Q: The target is a hydrogenase maturation protease from Pseudomonadota, and the binder is a nanobody.

Target sequence: MLKLLIFGYGNPGRGDDALGPLLIERLAQLELAGVTCLVDMQLLIEHASDLTGFDQIIFVDADISCGEPFEFSAVHAEKDSSYTSHTLTPAALLFVYLQIYQHAAPPAFLLRIRGYHFELGDTLSARAGVNLEAAIKQIQQWHLQHV

Starting nanobody: EVQLVESGGGVVQPGGSLRLSCAASGFTISRYLMYWYRQAAGIERELIASIDRNGDIEGVKSVKGRFTISRDNSENTMYLQMNSLRAEDTGLYYCAKVVYSRIDGGGPGPALKTYWGQGTLVTVSS

The two are predicted to dock like this:
């Protein structure tokens, strides 16, 4: 059985930035076979160890600039050249994994869910809620195709 | 044992200032997303300010420019400096610690788990 990690992240106190955490909350209720869910507010170096033991990884994030309702794409390890490297992207985390374990992380993907309002104290916008539902269906379809 | 103890609440006139403290024990405060919330009578708790693991701070629109969250890592304590207090700022103020979770194979959904303090009362009255 395919072992899938779905890692949603974002700050639930910042309106549509809750899309990652909310997707994880919803997916866990579906009890999908072979799926492990992980949620945090941001990606950190120590999360590299959480990527071990899976066949595939899906990172889930809110994105103010992607196409609606979401964009889903492969992500590959990339060396982080930013001087603000305390905030990791999925690609940077995969590079950290490679450095630690001396082999590539499992095939990884990024699900970017379109959001609109990111002010502290905002609640999820109605439009982001529609996009969240579409993203949930995308994950369910992905899971069915890879069982 | 995780404990959050708020202090510094009291009665103050409109326009006055207070400084709230949240003393943390059982964990290192700088390793977690931390929030201040408030709850007025008859209203659900509302988030008012945050500080993340990088030390980045923000307050919600209604308190921005008046309230400042800060953290003293050597004292393992978070603060809320409240200036230009208004009657609508009256309420019980809580600090909150947020932690991540992992759930294998589904089941009850993972949530960012939130630990709360007991609260400290702020009353702004003329």
């Amino acid at each position: 059985m395919l072992k899938l990690l779905i890692f949603g992240y974002g700050n639930p106190g910042r309106g549509d930035d809750a899309l990652g955490p909310l997707l994880i909350e919803r997916l866990a209720q579906l009890e999908l076979a072979g799926v492990t869910c992980l949620v945090d507010m941001q990606l950190l170096i120590e999360h590299a160890s959480d990527l071990t033991g899976f066949d595939q990884i899906i990172f889930v994030d809110a994105d103010i600039s992607c196409g609606e309702p979401f964009e889903f794409s492969a992500v590959h390890a990339e060396k982080d050249s930013s001087y603000t490297s305390h905030t990791l992207t999925p690609a940077a985390l995969l590079f950290v994994y490679l450095q630690i374990y001396q082999h590539a992380a499992p095939p990884a993907f990024l699900l970017r869910i379109r959001g609109y309002h990111f002010e502290l104290g905002d609640t999820l916008s109605a439009r982001a809620g529609v996009n969240l539902e579409a993203a949930i269906k995308q994950i369910q379809q992905w899971h069915l195709q890879h069982v | 044992e995780v404990q959050l103890v708020e202090s510094g609440g009291g009665v103050v006139q409109p326009g006055g200032s207070l400084r709230l403290s949240c003393a943390a024990s059982g964990f290192t405060i700088s390793r977690y997303l931390m929030y201040w919330y408030r709850q007025a009578a008859g209203i659900e708790r509302e988030l008012i300010a945050s500080i993340d693991r990088n030390g980045d701070i923000e307050g919600v629109k209604s308190v921005k420019g008046r309230f400042t969250i800060s953290r003293d890592n050597s004292e393992n304590t978070m603060y809320l400096q409240m200036n230009s207090l208004r009657a609508e700022d009256t309420g019980l103020y809580y600090c909150a610690k947020v932690v991540y979770s992992r759930i294998d194979g589904g089941g009850p959904g993972p949530a960012l788990k939130t630990y709360w303090g007991q609260g400290t009362l702020v009353t702004v009255s003329s």

How does this design sit on the target?

A: The structures are predicted, and every verdict on binding is computed from their interfaces, not measured. Numbering is sequential along each chain, with no antibody scheme.

The binder's CDR3 runs along a target strand, making backbone hydrogen bonds to Val35, Cys37 and Val39. CDR1 and CDR2 meet the target's loops around Asn11, Arg14 and Met41, while CDR2 and two framework residues gather around its Leu120. Each step is compared with the reference, the best design so far, beginning with this one.

Q: What does Tyr35Gln do?

A: Tyr35, in CDR1, hydrogen-bonds to the target's Asn11 and the backbone of Gly13. The mutant underperforms in silico and is dropped. Glutamine finds no lasting contact, probably because it cannot reach as far as the tyrosine hydroxyl.

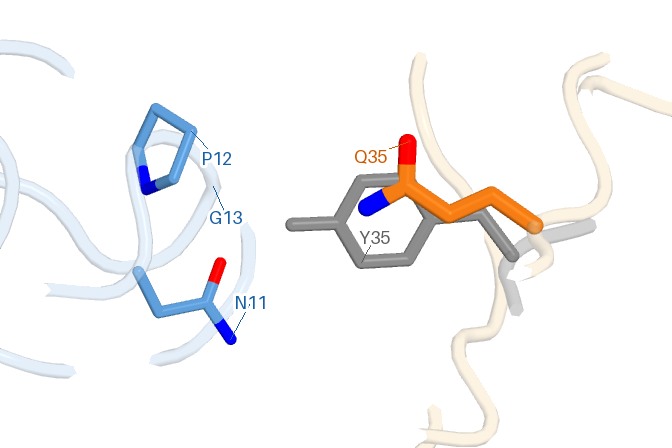
Tyr35Gln is shown with the old side chain in gray, the new one in orange, and target residues Asn11, Pro12 and Gly13 in blue. Here and below, any dashes link polar atoms that lie close in one sampled model; the text follows the consensus of the predictions, so the two can differ.

Q: How about Glu58Ile + Gly59Phe?

A: Both are in CDR2. Glu58 forms a salt bridge with target Arg14 and rests on Leu120, close to the like-charged Glu119; Gly59 only grazes that leucine. The pair is predicted to diminish binding, so the reference stands. Ile58 lies against target Arg14 and Leu120, while Phe59 adds almost no contact. Losing the salt bridge is a plausible cause, though either mutation could contribute.

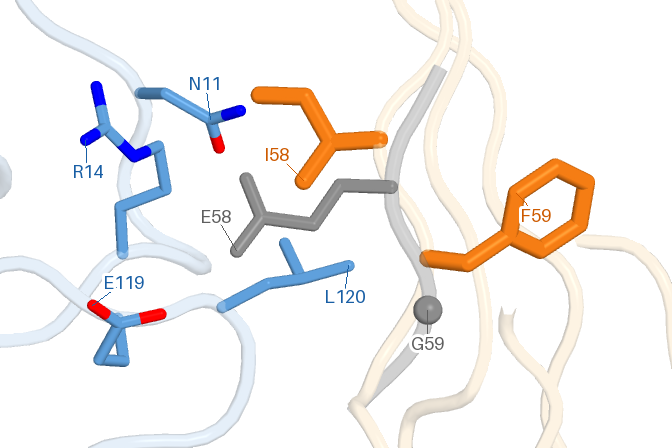
Glu58Ile + Gly59Phe appears beside target Asn11, Arg14, Glu119 and Leu120.

Q: And Asn54Asp?

A: Asn54, in CDR2, brushes the target's Gln42, His86 and Thr87. Predicted binding is essentially unchanged, and asparagine stays. Aspartate makes the same faint contacts, perhaps too faint for its charge to matter, although binder Tyr100 now reaches target Pro21.

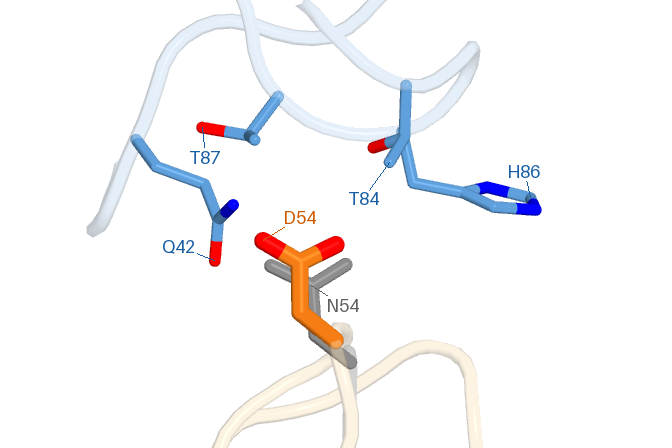
Asn54Asp is drawn with target Gln42, Thr84, His86 and Thr87.

Q: What happens with Glu58Arg?

A: This reverses the charge of the residue paired with target Arg14. It underperforms in silico by a wide margin and is rejected. No reliable pose emerges, so repulsion between the two arginines is a likely explanation that contacts cannot confirm.

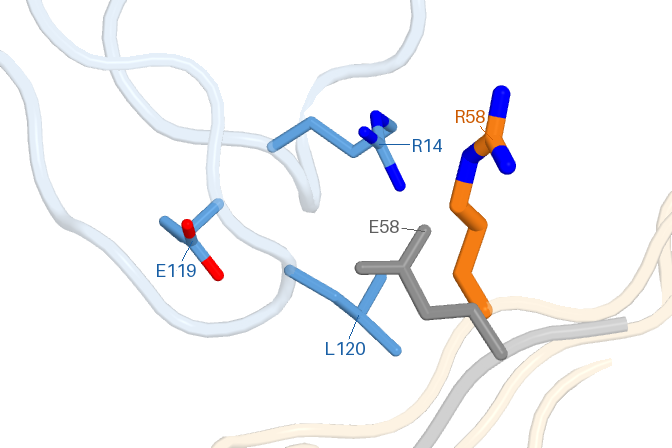
Glu58Arg is laid onto the earlier design's pose beside target Arg14, Glu119 and Leu120.

Q: What about Tyr35Gln + Glu58Val?

A: The original residues supply hydrogen bonds to target Asn11 and Gly13 and the salt bridge to Arg14. Replacing both is predicted to diminish binding sharply, and the reference holds. The variant cannot be placed with confidence, plausibly because two polar anchors on one target loop go at once.

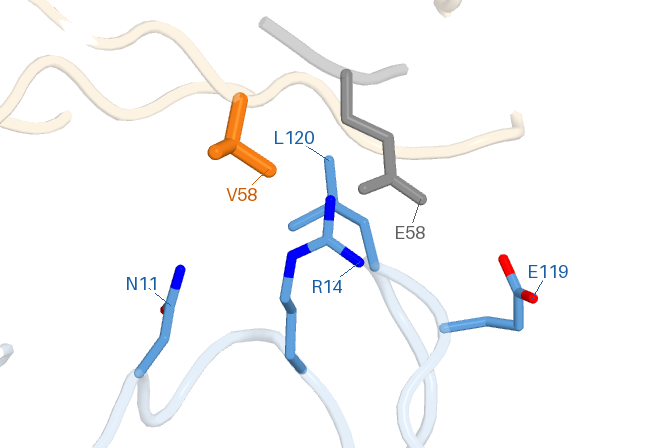
Glu58Val is shown with target Asn11, Arg14, Glu119 and Leu120.

Q: How does Glu58Asp + Pro108Gly fare?

A: Glu58 has both Arg14 and Glu119 of the target nearby, and Pro108, in CDR3, skims target Ala28. This variant outperforms the reference in silico and replaces it.

Asp58 keeps the salt bridge and lies against target Arg14 and Leu120, without the close approach to Glu119. Gly108 grazes target Glu31. Among other shifts, binder Arg53 gains a salt bridge to target Glu46, and binder Ile103 loses its backbone bond to target Cys37. The shorter acid may preserve attraction while easing repulsion, but this step cannot separate that from the glycine's effect.

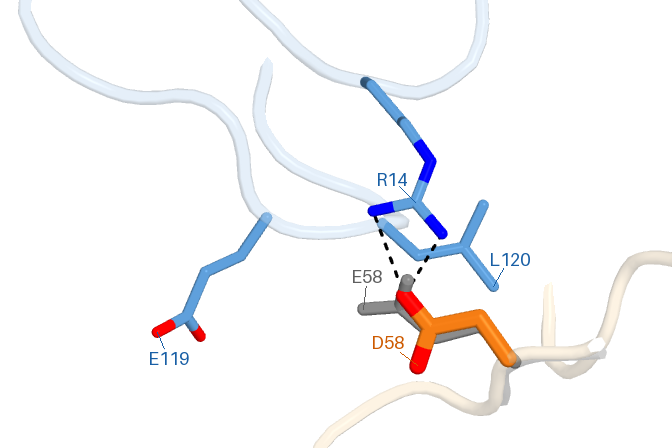
Glu58Asp appears with target Arg14, Glu119 and Leu120.

Q: What does Pro110Gly do on that background?

A: Pro110, in CDR3, rests on target Val39. The mutation is predicted to diminish binding and is not kept. Glycine has no stable contact, and binder Arg53 loses its bridge to target Glu46, although the bond to target Cys37 returns. Proline probably provides both packing and useful stiffness.

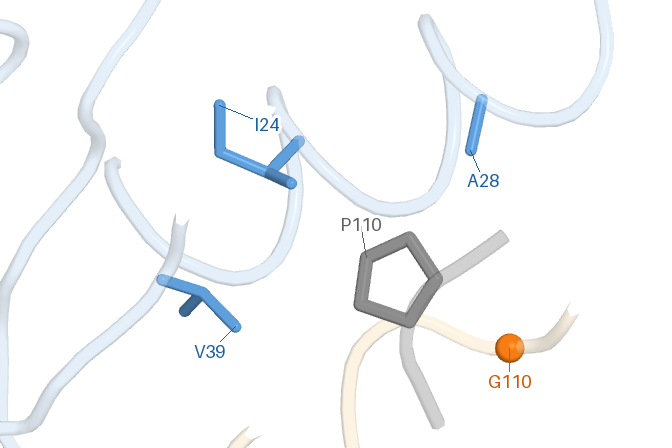
Pro110Gly is drawn beside target Ile24, Ala28 and Val39.

Q: And Tyr100Phe?

A: Tyr100, in CDR3, nestles against the target's Pro12, Pro21, Val39, Asp40 and Met41. Removing its hydroxyl is predicted to boost binding, making this the reference. Phe100 retains all those partners but Pro21. Binder Ser101 regains a backbone bond to target Val39 and binder Asp52 returns to target Met41, while a few contacts, including the bridge to target Glu46, disappear. A plain ring may settle better on this largely nonpolar patch.

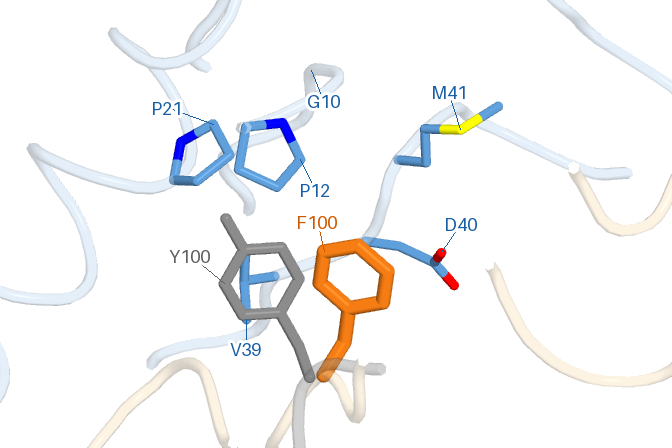
Tyr100Phe is shown among target Gly10, Pro12, Pro21, Val39, Asp40 and Met41.

Q: What comes of Gly105Gln?

A: Gly105, in CDR3, hydrogen-bonds through its backbone to target Val35 and Thr36. The variant comes out about level in silico, so glycine remains. Gln105 keeps the bond to target Val35 and leans on Gly34, but lacks the Thr36 bond, which may be an even trade.

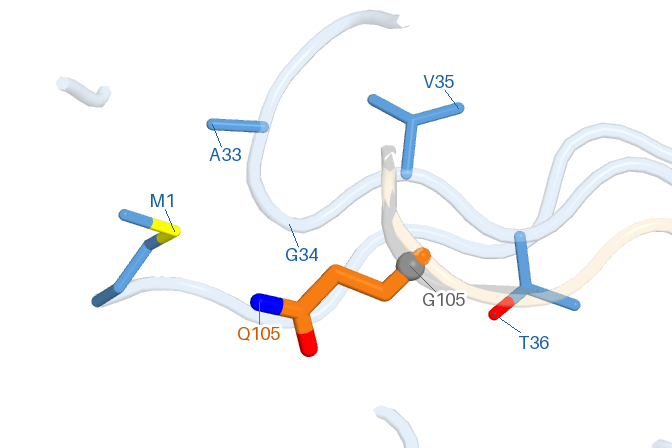
Gly105Gln appears near target Ala33, Gly34, Val35 and Thr36.

Q: How about Leu33Asp?

A: Leu33, in CDR1, lies against target Met41. The mutant underperforms heavily in silico and is discarded. Aspartate still touches the methionine, but binder Tyr35 loses its bond to target Gly13, and binder Asp52 and Asp58 lose packing against target Met41 and Arg14, respectively. Burying a charge against a nonpolar side chain is probably costly and seems to unsettle its neighbors.

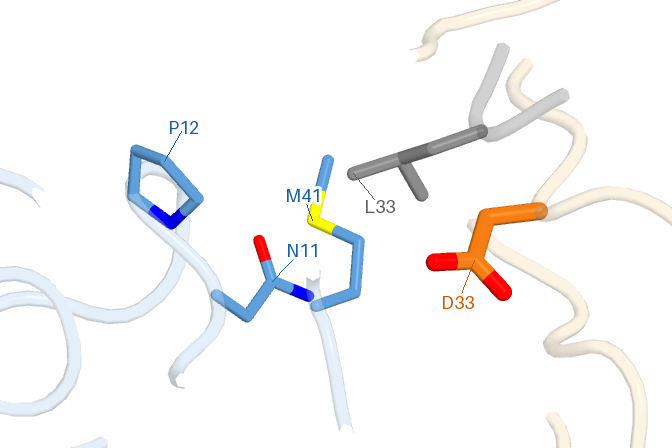
Leu33Asp is drawn with target Asn11, Pro12 and Met41.

Q: What about Gly107Ser?

A: Gly107, in CDR3, only skims target Ala28 and Glu31. Computed binding hardly moves, and the reference stays. Serine just brushes target Glu31, suggesting a peripheral position. Binder Arg102 loses its salt bridge to target Asp50 at no evident net cost.

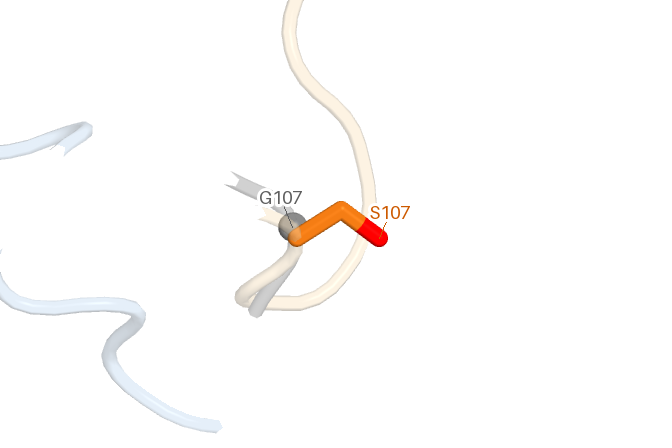
Gly107Ser is shown with no target residue near enough to draw.

Q: And Ala111Asn?

A: Ala111, in CDR3, sits against Ile24 and Glu25 on a target helix. Asparagine is predicted to diminish binding, so alanine is retained. Asn111 keeps only target Glu25, and losses elsewhere include the backbone bond from binder Ser101 to target Val39. The larger, polar side chain may nudge the loop out of place.

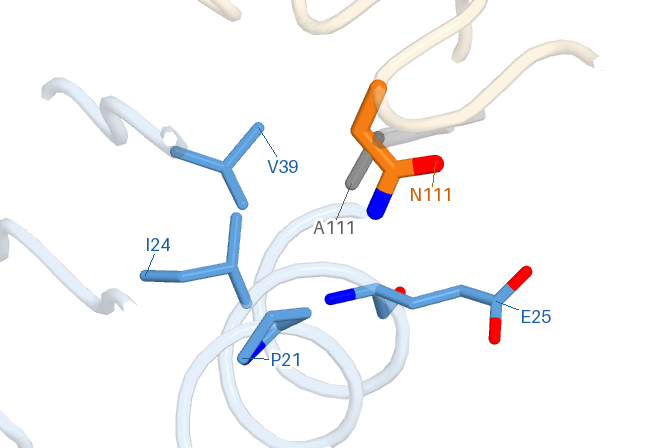
Ala111Asn appears beside target Pro21, Ile24, Glu25 and Val39.

Q: What does Ser101Gly do?

A: Ser101, in CDR3, pairs backbone to backbone with target Val39. The glycine variant outperforms the reference in silico and is carried forward. The bond persists, while binder Ala111 eases away from target Ile24 and Glu25. These contacts do not explain the gain; glycine might let the backbone pair with less strain.

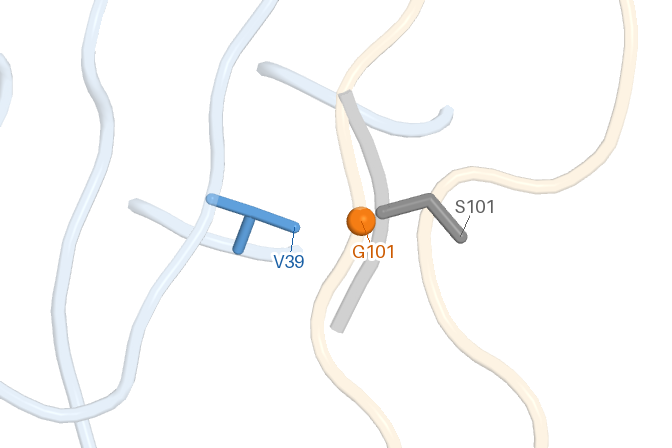
Ser101Gly is drawn next to target Val39.

Q: How does Arg102Tyr + Ala111Ser turn out?

A: Arg102, in CDR3, lies across target Thr36 and Leu38 and forms a salt bridge with Asp50. Ala111 now only brushes target Ile24, Glu25 and Val39. Together the mutations underperform in silico, and neither is kept.

Tyr102 keeps the packing and hydrogen-bonds to target Asp50, and Ser111 meets target Glu25. Binder Ile103 gains packing, but Gly105 and Gly106 lose their backbone bonds to the target strand. That loosening or the missing charge could be responsible, and neither mutation is isolated.

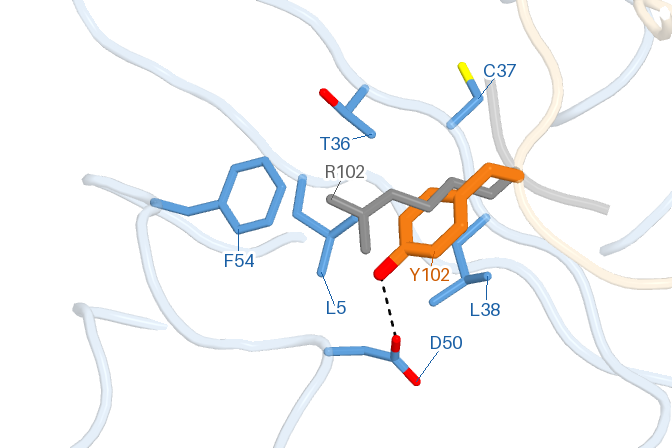
Arg102Tyr is shown with target residues including Thr36, Leu38, Asp50 and Phe54.

Q: What about Phe100Ala + Gly106Tyr?

A: Phe100 covers target Pro12, Val39, Asp40 and Met41, while Gly106, also in CDR3, makes backbone bonds to target Leu32 and Val35. The pair is predicted to diminish binding greatly, leaving the reference in place. Ala100 touches only target Asp40, and Tyr106 has no settled contact. Both the missing ring and the disrupted backbone pairing could contribute.

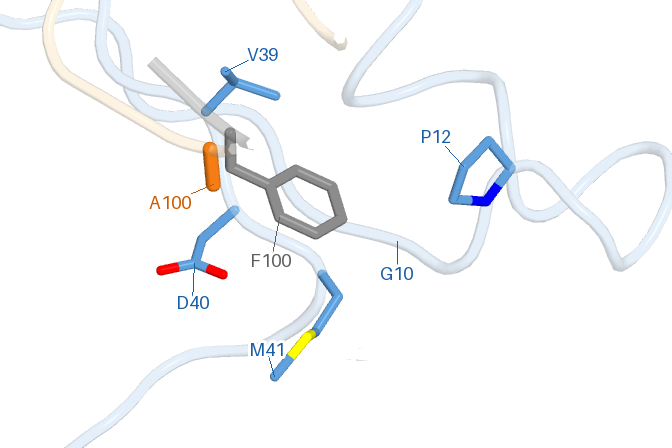
Phe100Ala appears among target Gly10, Pro12, Val39, Asp40 and Met41.

Q: And Phe100Leu + Gly101Asp?

A: These replace the same ring and the adjacent glycine, which bonds to the backbone of target Val39. In silico the variant underperforms severely, and it is set aside. Leu100 keeps the ring's partners except target Pro12. Asp101 merely grazes target Val39, and binder Gly105 loses its bonds to target Val35 and Thr36. The strand pairing seems to fray, though either mutation could be the cause.

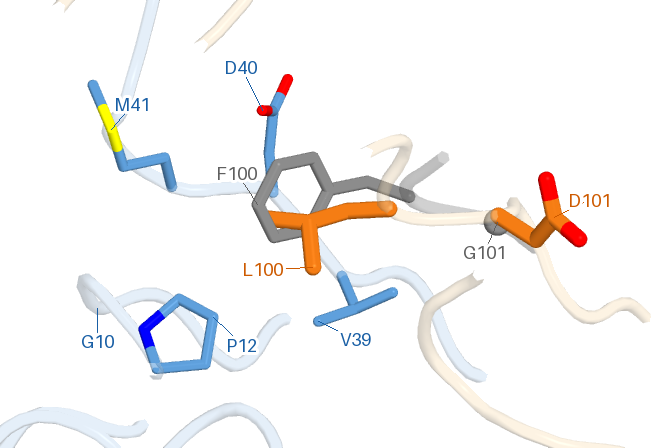
Phe100Leu + Gly101Asp is drawn with target Gly10, Pro12, Val39, Asp40 and Met41.

Q: What happens with Gly59Met + Ala111His?

A: Both old residues make only glancing contact, Gly59 with target Leu120 and Ala111 with target Ile24, Glu25 and Val39. The combination is predicted to diminish binding and is not adopted. Met59 remains peripheral, while His111 presses on target Ile24 and Glu25. Binder Asn54 loses its hydrogen bond and packing with target His86, and binder Gly105 its bond to target Thr36. Added bulk at either site may shift the pose.

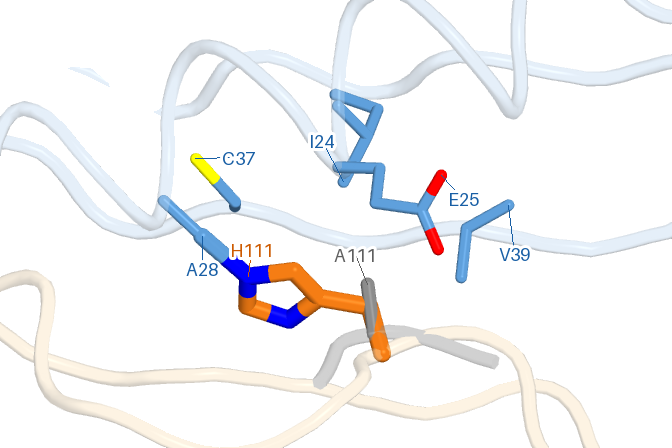
Ala111His appears beside target Ile24, Glu25, Ala28, Cys37 and Val39.

Q: Which design is best overall?

A: The one carrying Glu58Asp + Tyr100Phe + Ser101Gly + Pro108Gly. It far outperforms the start in silico, and its interface is predicted with confidence.

Its sequence: EVQLVESGGGVVQPGGSLRLSCAASGFTISRYLMYWYRQAAGIERELIASIDRNGDIDGVKSVKGRFTISRDNSENTMYLQMNSLRAEDTGLYYCAKVVFGRIDGGGGGPALKTYWGQGTLVTVSS

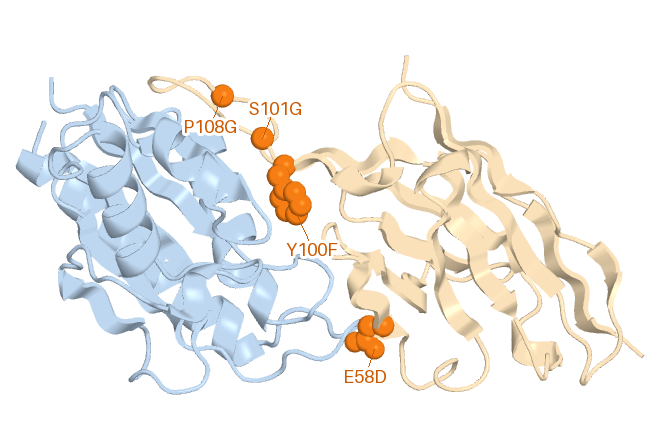
The whole final complex shows the target in pale blue and the binder in pale orange, with side chains that differ from the start as orange spheres.

Q: So what does this target want from a binder?

A: The predictions favor a CDR3 whose backbone pairs with the target strand from Val35 to Val39, through binder positions 101, 103, 105 and 106. Glycine is preferred at 101, and phenylalanine at 100 covers the target patch around Pro12, Val39 and Met41. Proline at 110 and alanine at 111 are worth keeping. Arginine at 102 suits target Asp50, though the evidence for needing it is less direct.

Outside CDR3, they favor a nonpolar residue at 33 against target Met41, tyrosine at 35 to reach target Asn11 and Gly13, and an acid at 58 facing target Arg14. Aspartate does best there, with the caveat that it arrives together with Gly108.

Binder positions 54, 105 and 107 tolerate the substitutions tried, without predicted gain. The predictions argue against a negative charge at 33, a positive one at 58, and combinations that remove the ring at 100, add bulk at 59 and 111, or pull CDR3 off the target strand.